Mutations in a minibinder against a bacterial HicB family antitoxin

The target was a bacterial HicB family antitoxin from a type II toxin-antitoxin system.

Target sequence: MIYAYPCDIAPDESGELVVTFPDVPEAITGGRDSVEALRLAADALSAALAGYVHDQRDIPQPSTASSDQEVIAVPAVITAKLALYSAMRSQNITESDLAGRLGASPSSVRKLTDPDRPSRIGELQEALDAVGCRLVIDVTAA

Starting binder sequence: GPRIMKYKSPETEILSLTNSDGETYYLTKTPRMFFLKPDGKIIKLKDEKEYEEVVEEVIKIVNQ

Backbone model:
Amino acid sequence: MIYAYPCDIAPDESGELVVTFPDVPEAITGGRDSVEALRLAADALSAALAGYVHDQRDIPQPSTASSDQEVIAVPAVITAKLALYSAMRSQNITESDLAGRLGASPSSVRKLTDPDRPSRIGELQEALDAVGCRLVIDVTAA
Amino acid sequence: GPRIMKYKSPETEILSLTNSDGETYYLTKTPRMFFLKPDGKIIKLKDEKEYEEVVEEVIKIVNQ
């Protein structure tokens, strides 16, 4: 599962850039140049996707990017949390069920799926394994 | 009923305001401020004073 979303970048009437995500309409931001606009867009995207978790909604599926679009990914820890949340939803696995599998408390599991809470990547890997997912980290050249 | 939700990250605040008919208004605050209407129109807000005025106006709209 990859949480990387296409975005559109266009100047507004003032000549500043506006960034929009077709798949995540609430993740709107802008900046004076593309470096600032894309950095702020990554933050806005993360905030918006955390909102989907808090609202107990399905995470929007990323569209295929056109050649005219940039692609922005959420941070790695948030990716793992969104993947765990989505796997639990799709499999109808409750926080109590997963807690039982991990020998942990339900409150510990709630922290693992909450994008606003810190978590160790190793704990997220164990939780993903327990729901039949394998966390794979791939690093590519910029 | 109407719902008001707030989502935050280090540099972003998103307000989601949904009326009883399921129509949702968004206000996004980074160093730039935007208002997204249910019809998809995006309005850039010029300063924090205008942002707060629109927030208050939308709260009235969703609560009517």
């Amino acid at each position: 599962m990859i949480y990387a979303y296409p975005c559109d970048i266009a100047p507004d009437e003032s000549g500043e850039l506006v960034v929009t995500f077709p798949d995540v309409p609430e993740a709107i931001t802008g900046g004076r140049d593309s470096v600032e606009a894309l950095r702020l867009a990554a933050d806005a995207l993360s905030a918006a996707l955390a909102g989907y978790v808090h609202d107990q909604r399905d995470i929007p599926q990323p569209s295929t990017a056109s050649s005219d679009q940039e692609v922005i990914a959420v941070p790695a820890v948030i990716t793992a949390k969104l993947a765990l949340y989505s796997a639990m939803r799709s499999q109808n696995i409750t926080e109590s069920d997963l807690a039982g599998r991990l020998g942990a408390s339900p409150s510990s599991v709630r922290k693992l799926t909450d994008p606003d809470r810190p978590s160790r990547i190793g704990e997220l890997q164990e939780a993903l394994d327990a729901v039949g997912c394998r966390l794979v980290i791939d690093v590519t050249a910029a | 009923g109407p719902r008001i939700m707030k989502y935050k990250s280090p540099e972003t605040e998103i307000l989601s305001l949904t009326n009883s008919d399921g129509e949702t208004y968004y206000l996004t605050k980074t160093p730039r401020m935007f208002f997204l209407k249910p019809d998809g129109k995006i309005i850039k807000l010029k300063d924090e004073k205008e942002y707060e005025e629109v927030v208050e106006e939308v709260i009235k709209i969703v609560n009517q």

All structures and binding outcomes described here were predicted by computation, and none was measured in an assay.

The first step, I42F in the binder's fifth strand, outperformed the starting design in silico. Isoleucine had touched only target I28, whereas phenylalanine also reached target V18 and T20. The larger ring probably covered more of this mostly nonpolar patch, and the variant became the baseline.

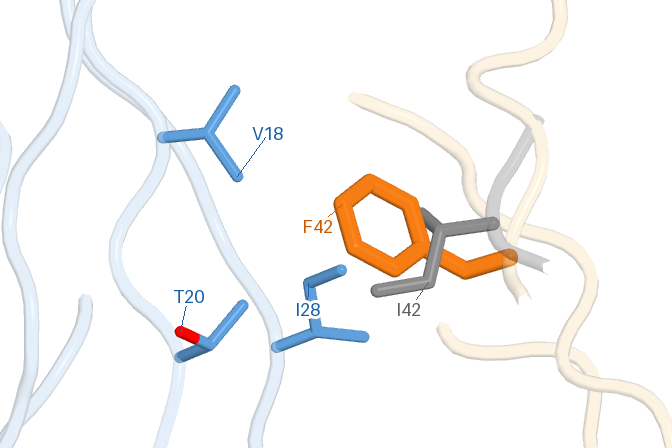
Binder mutation I42F beside target V18, T20 and I28, with the old side chain in gray, the new one in orange and target residues in blue. Only one of the repeated predictions is pictured each time, with dashes for its possible hydrogen bonds; only those that persist from model to model count as bonds in the text.

P31G, in the loop between the third and fourth strands, was predicted to bind far worse than the baseline. Proline had rested against target L40, and the glycine variant could not be placed reliably on the target. Glycine removes both a nonpolar ring and a restraint on the backbone, and either loss may have mattered. Proline was kept.

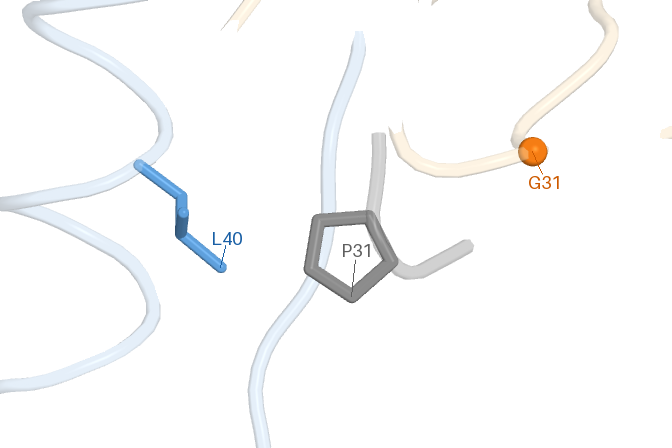
P31G near target L40, with the variant laid onto the earlier design's pose.

T12V, in the second strand, was expected to bind about as well as the baseline. Threonine had hydrogen-bonded to target D43 and the backbone of A44 while lying against A44 and A47. Valine, similar in shape but without a hydroxyl, kept only the A47 contact. Binder S9 lost its contacts, and binder E11 exchanged its salt bridge to target R39 for proximity to the like-charged D43. New contacts from binder T30 to target I28 and A44 may have compensated. The mutation was not adopted.

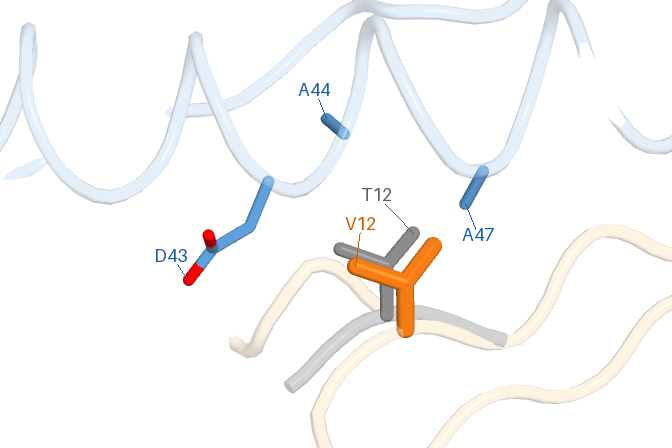
T12V beside target D43, A44 and A47.

With I14V, also in the second strand, the design was expected to be a much weaker binder. Isoleucine had fitted against target E26, A47 and A48, but the valine variant had no dependable binding position. Alanines project little from a helix, so the extra carbon of isoleucine may have been needed to reach them. The baseline stood.

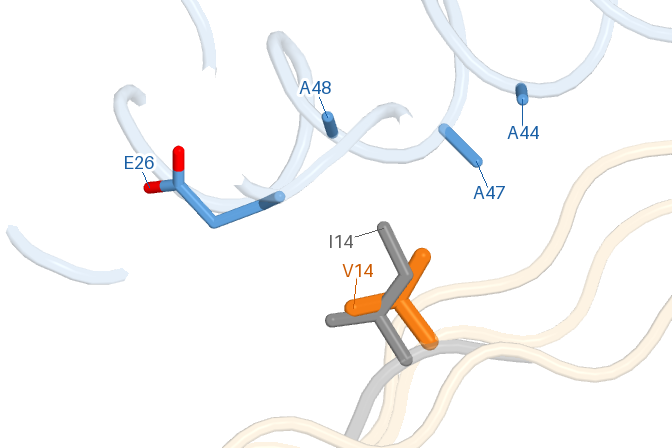
I14V among target E26, A44, A47 and A48.

The next step, E11D in the loop joining the first two strands, underperformed in silico and was dropped. Aspartate preserved the salt bridge to target R39, the contact with L40 and the backbone hydrogen bond to D43. However, the shorter side chain put its negative charge close to that of D43, and repulsion was a plausible cost. Binder R32 also lost touch with target G30.

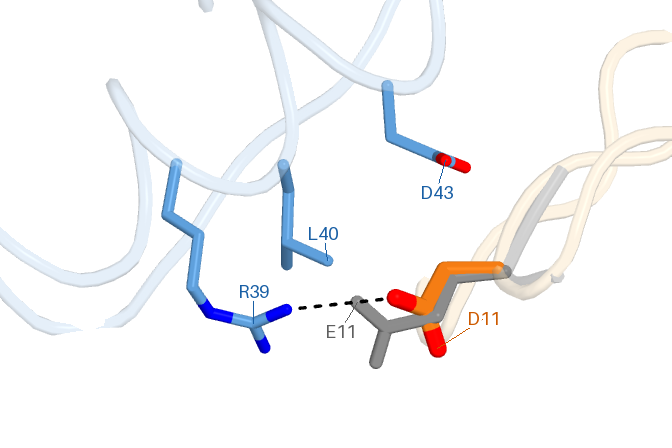
E11D next to target R39, L40 and D43.

F34I, in the fourth strand, was predicted to bind much worse. Phenylalanine had covered target V18, I28 and T29, and with isoleucine the model gave no trustworthy arrangement of the complex. Both residues are hydrophobic, so the site appeared to need the size or flat face of the ring. Phenylalanine stayed.

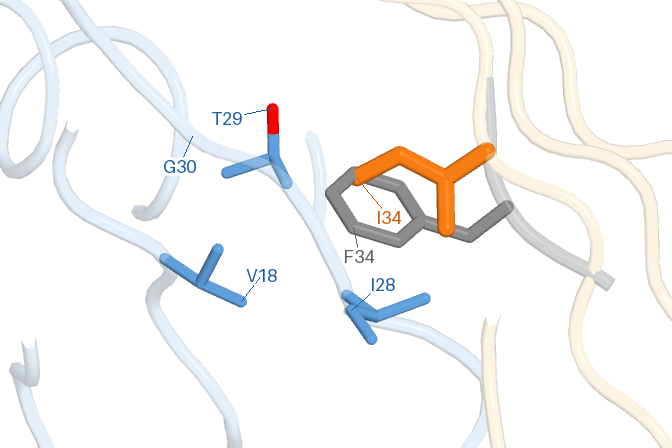
F34I among target V18, I28, T29 and G30.

Changing the first strand with S9K gave what was expected to be a weaker binder. Serine had hydrogen-bonded to target D43 and touched A47. Lysine might have paired with that aspartate, but it formed no lasting contact. Binder T12, T28 and T30 lost hydrogen bonds, although binder Y26 gained one to target E26. The long side chain probably fitted poorly and shifted the interface, and it was not kept.

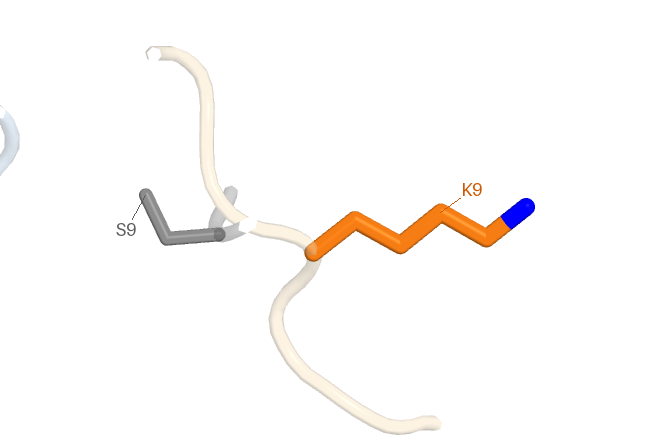
S9K, with the old binder laid onto the new pose and no target residue close enough to be drawn.

T30H, in the same loop as P31, underperformed the baseline by a wide margin in silico. Threonine had made a hydrogen bond to target T29, while the placement of the histidine variant was uncertain. The bulkier ring may have been unable to reproduce that bond in the space available. Threonine was retained.

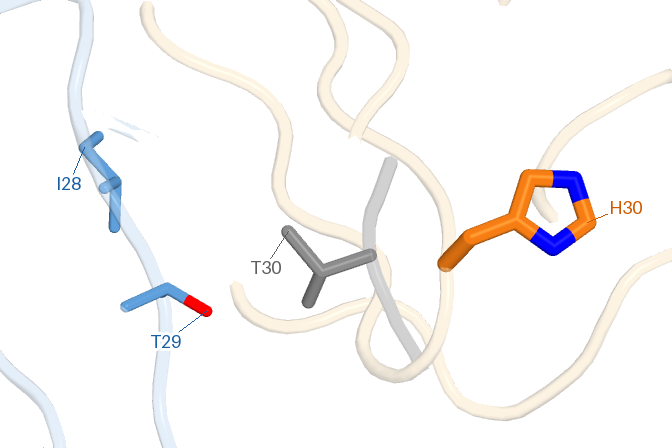
T30H near target I28 and T29.

The following step, M5E+R32H, changed the first strand and the loop after the third strand, and was predicted to bind better. Binder M5 had only grazed target H54 and D55, and glutamate placed a like charge near D55, while binder Y7 gained close contact with that residue. Binder R32 had formed salt bridges with target E16 and E36 but also lay near the target's own R32. Histidine kept the contacts with target G30 and G31, hydrogen-bonded to E36 and removed the pairing of positive charges. That relief may have helped, but neither mutation was tested alone, so the gain could not be assigned. Both entered the baseline.

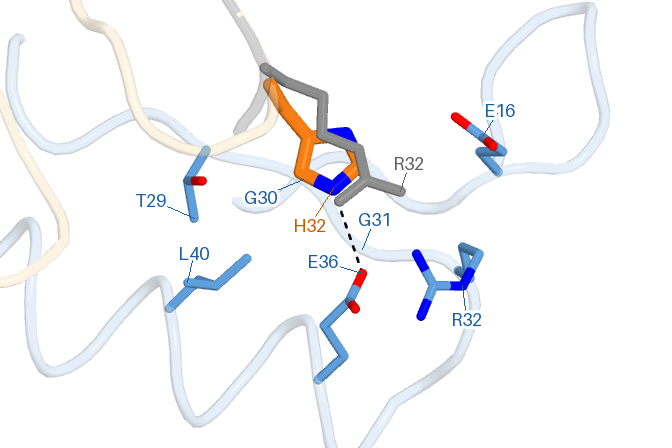
R32H among target E16, T29, G30, G31, R32, E36 and L40.

M33L, in the fourth strand, was predicted to bind worse than this new baseline and was discarded. Neither methionine nor leucine contacted the target consistently. Binder Y7 no longer lay against target D55, but this distant change offered no clear explanation.

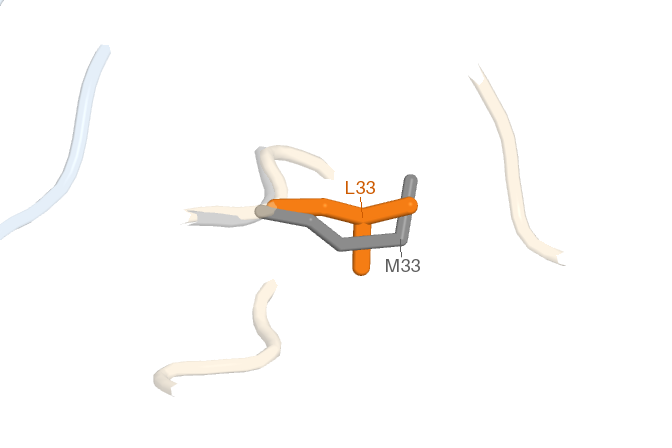
M33L, with no target residue close enough to be drawn.

In the adjoining loop, H32N underperformed in silico. Asparagine still touched target G30, but lacked histidine's contact with G31 and its hydrogen bond to E36, suggesting that the smaller amide could not span the site. Binder Y7 lost its close fit against target D55, and target E26 touched binder L36 in place of I14. Histidine remained.

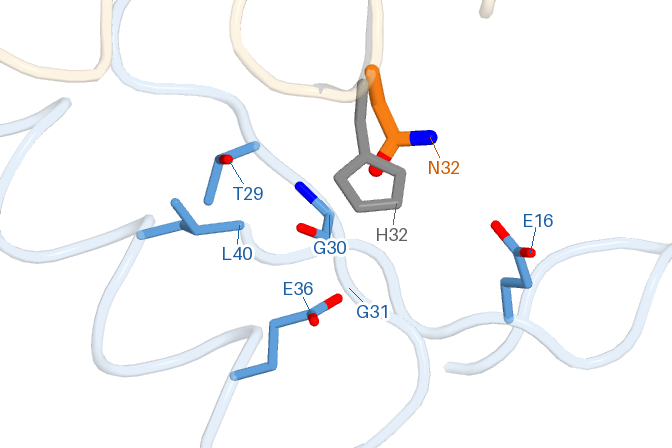
H32N among target E16, T29, G30, G31, E36 and L40.

T12V was then applied to the baseline containing M5E+R32H, where it was expected to be a far weaker binder. Threonine had still been hydrogen-bonded to target D43 and A44, and this time the valine variant could not be positioned with any certainty. Tolerance for losing the hydroxyl apparently depended on the rest of the binder. The mutation was set aside.

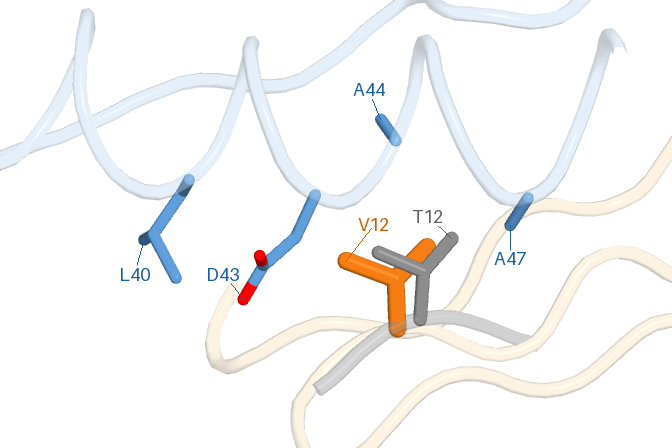
T12V beside target L40, D43, A44 and A47.

S16R, in the second strand, outperformed the baseline in silico. Serine had made no persistent contact, whereas arginine reached target D55 to form a salt bridge and lay against target R57. The latter brought like charges together, but arginine side chains can stack, and the new interactions seemed to outweigh any repulsion. The mutation was carried forward.

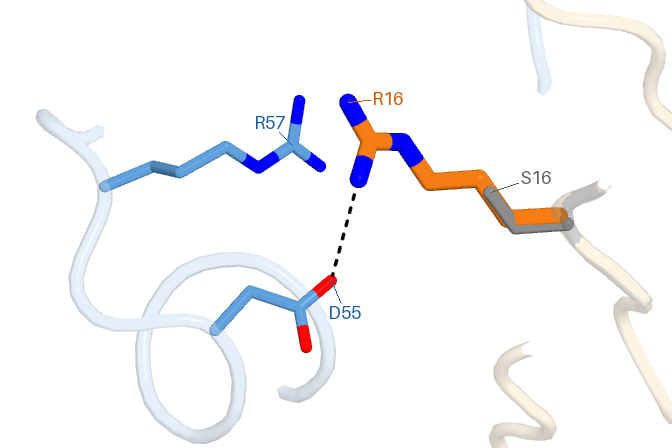
S16R next to target D55 and R57.

K37Y, in the fourth strand, was predicted to bind far worse. Lysine had not engaged the target steadily, while tyrosine touched target P25. Binder T30 and H32 also gained contacts, but binder Y7, I14 and R16 lost close contact with target D55, E26 and R57, respectively. The ring may have made room for itself by displacing more useful interactions. Lysine was kept.

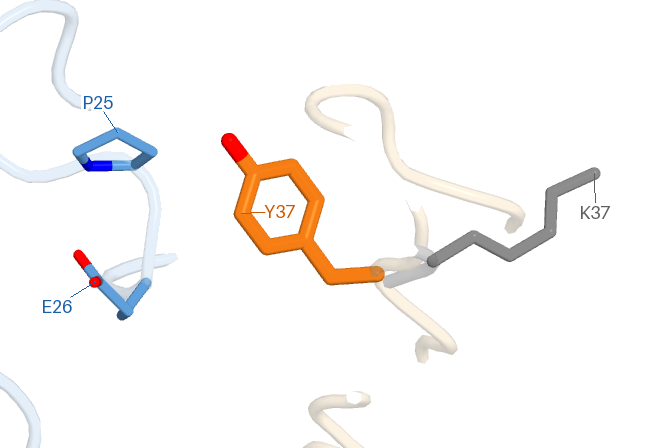
K37Y near target P25 and E26, with the old binder laid onto the new pose.

Repeated on the baseline that included R16, M33L was again expected to be a weaker binder. The position still had no regular contact with the target, but neighboring binder H32 now hydrogen-bonded to the backbone of target G30 instead of E36. Since different contacts changed in the two attempts, an indirect effect on the binder's shape was possible, though the cause remained unclear. Methionine stayed.

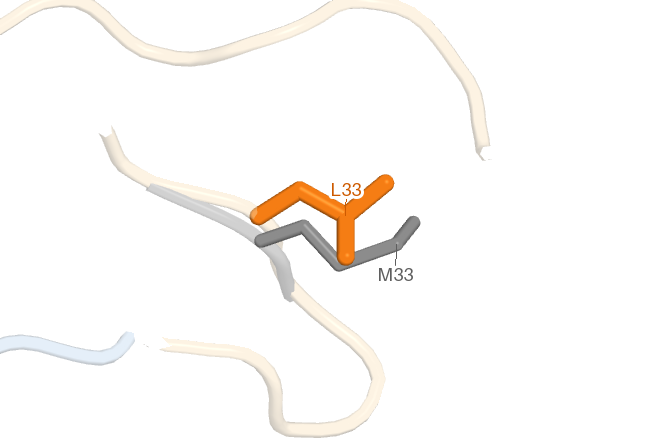
M33L in the binder carrying R16, with no target residue close enough to be drawn.

On the same baseline, T12V underperformed heavily in silico and was not retained. Valine sat against target D43, A44 and A47 but made none of threonine's hydrogen bonds. Binder S9 lost its hold on D43 and A47, and binder E11 left target L40, while small gains at binder H32 and L36 did not appear to compensate. The hydroxyl probably helped organize this region, although the earlier neutral result showed that it was not needed in every background.

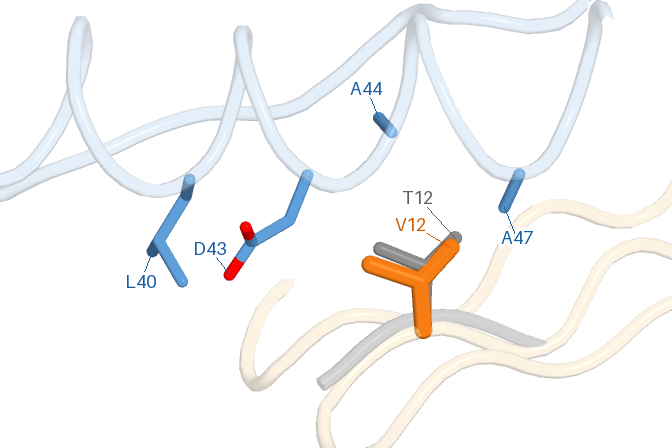
T12V in the binder carrying R16, beside target L40, D43, A44 and A47.

The loop mutation H32I was predicted to bind worse, leaving the baseline unchanged. Like asparagine, isoleucine kept only the contact with target G30, and its nonpolar side chain could not hydrogen-bond to E36. Together, the two replacements suggested that histidine offered a useful combination of reach and polarity.

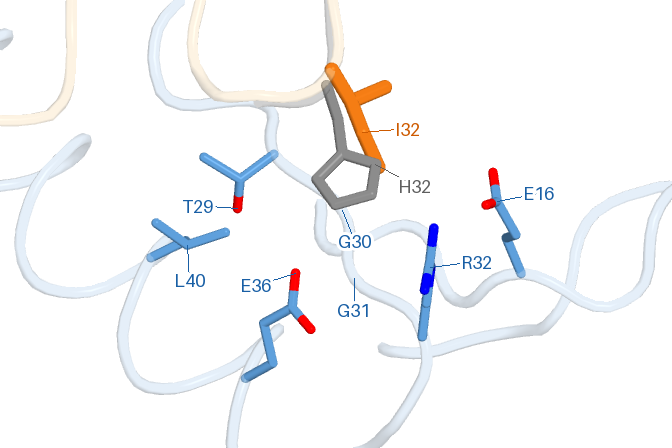
H32I among target E16, T29, G30, G31, R32, E36 and L40.

F42I, which restored the original residue in the fifth strand, was expected to be a weaker binder. Isoleucine held on to target I28 but gave up V18 and T20, and I28 touched binder L36 in place of T28. This mirrored the first step and supported the value of the ring's broader coverage. Phenylalanine was kept.

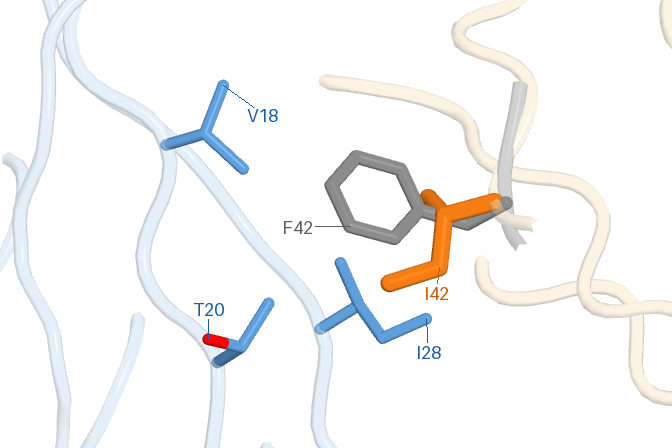
F42I beside target V18, T20 and I28.

The best design overall carried M5E+S16R+R32H+I42F. It was predicted to bind far better than the starting design, with a confidently modelled interface.

Final binder sequence: GPRIEKYKSPETEILRLTNSDGETYYLTKTPHMFFLKPDGKFIKLKDEKEYEEVVEEVIKIVNQ

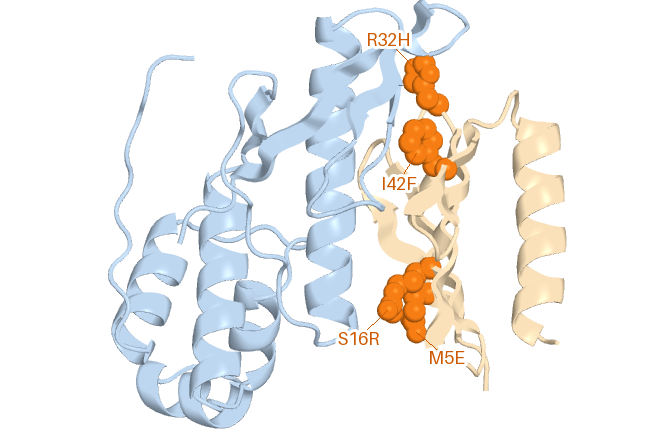
The whole final complex, with the target in pale blue, the binder in pale orange and the side chains that differ from the start as orange spheres.

Taken together, the predictions favored aromatic rings at binder positions 34 and 42 over the target strand surface around V18 and I28, isoleucine at 14 against target A47 and A48, and proline at 31 against target L40. They favored small hydroxyl side chains at binder 9 and 12 beside target D43, and at 30 beside target T29. Glutamate suited binder position 11 opposite target R39, arginine suited 16 opposite D55, and histidine did better than asparagine or isoleucine at 32 near E36. Binder Y7, Y26, T28, L36 and K44 also contacted the target but were never varied, and the separate value of E5 was unresolved.

The predictions argued against shrinking the nonpolar anchors, enlarging binder residues 9 or 30, and shortening the acid at 11 so that its charge approached target D43. Removing the hydroxyl at 12 was neutral at best. Leucine at 33 and tyrosine at 37 were also disfavored, even though the residues they replaced had no stable contact with the target.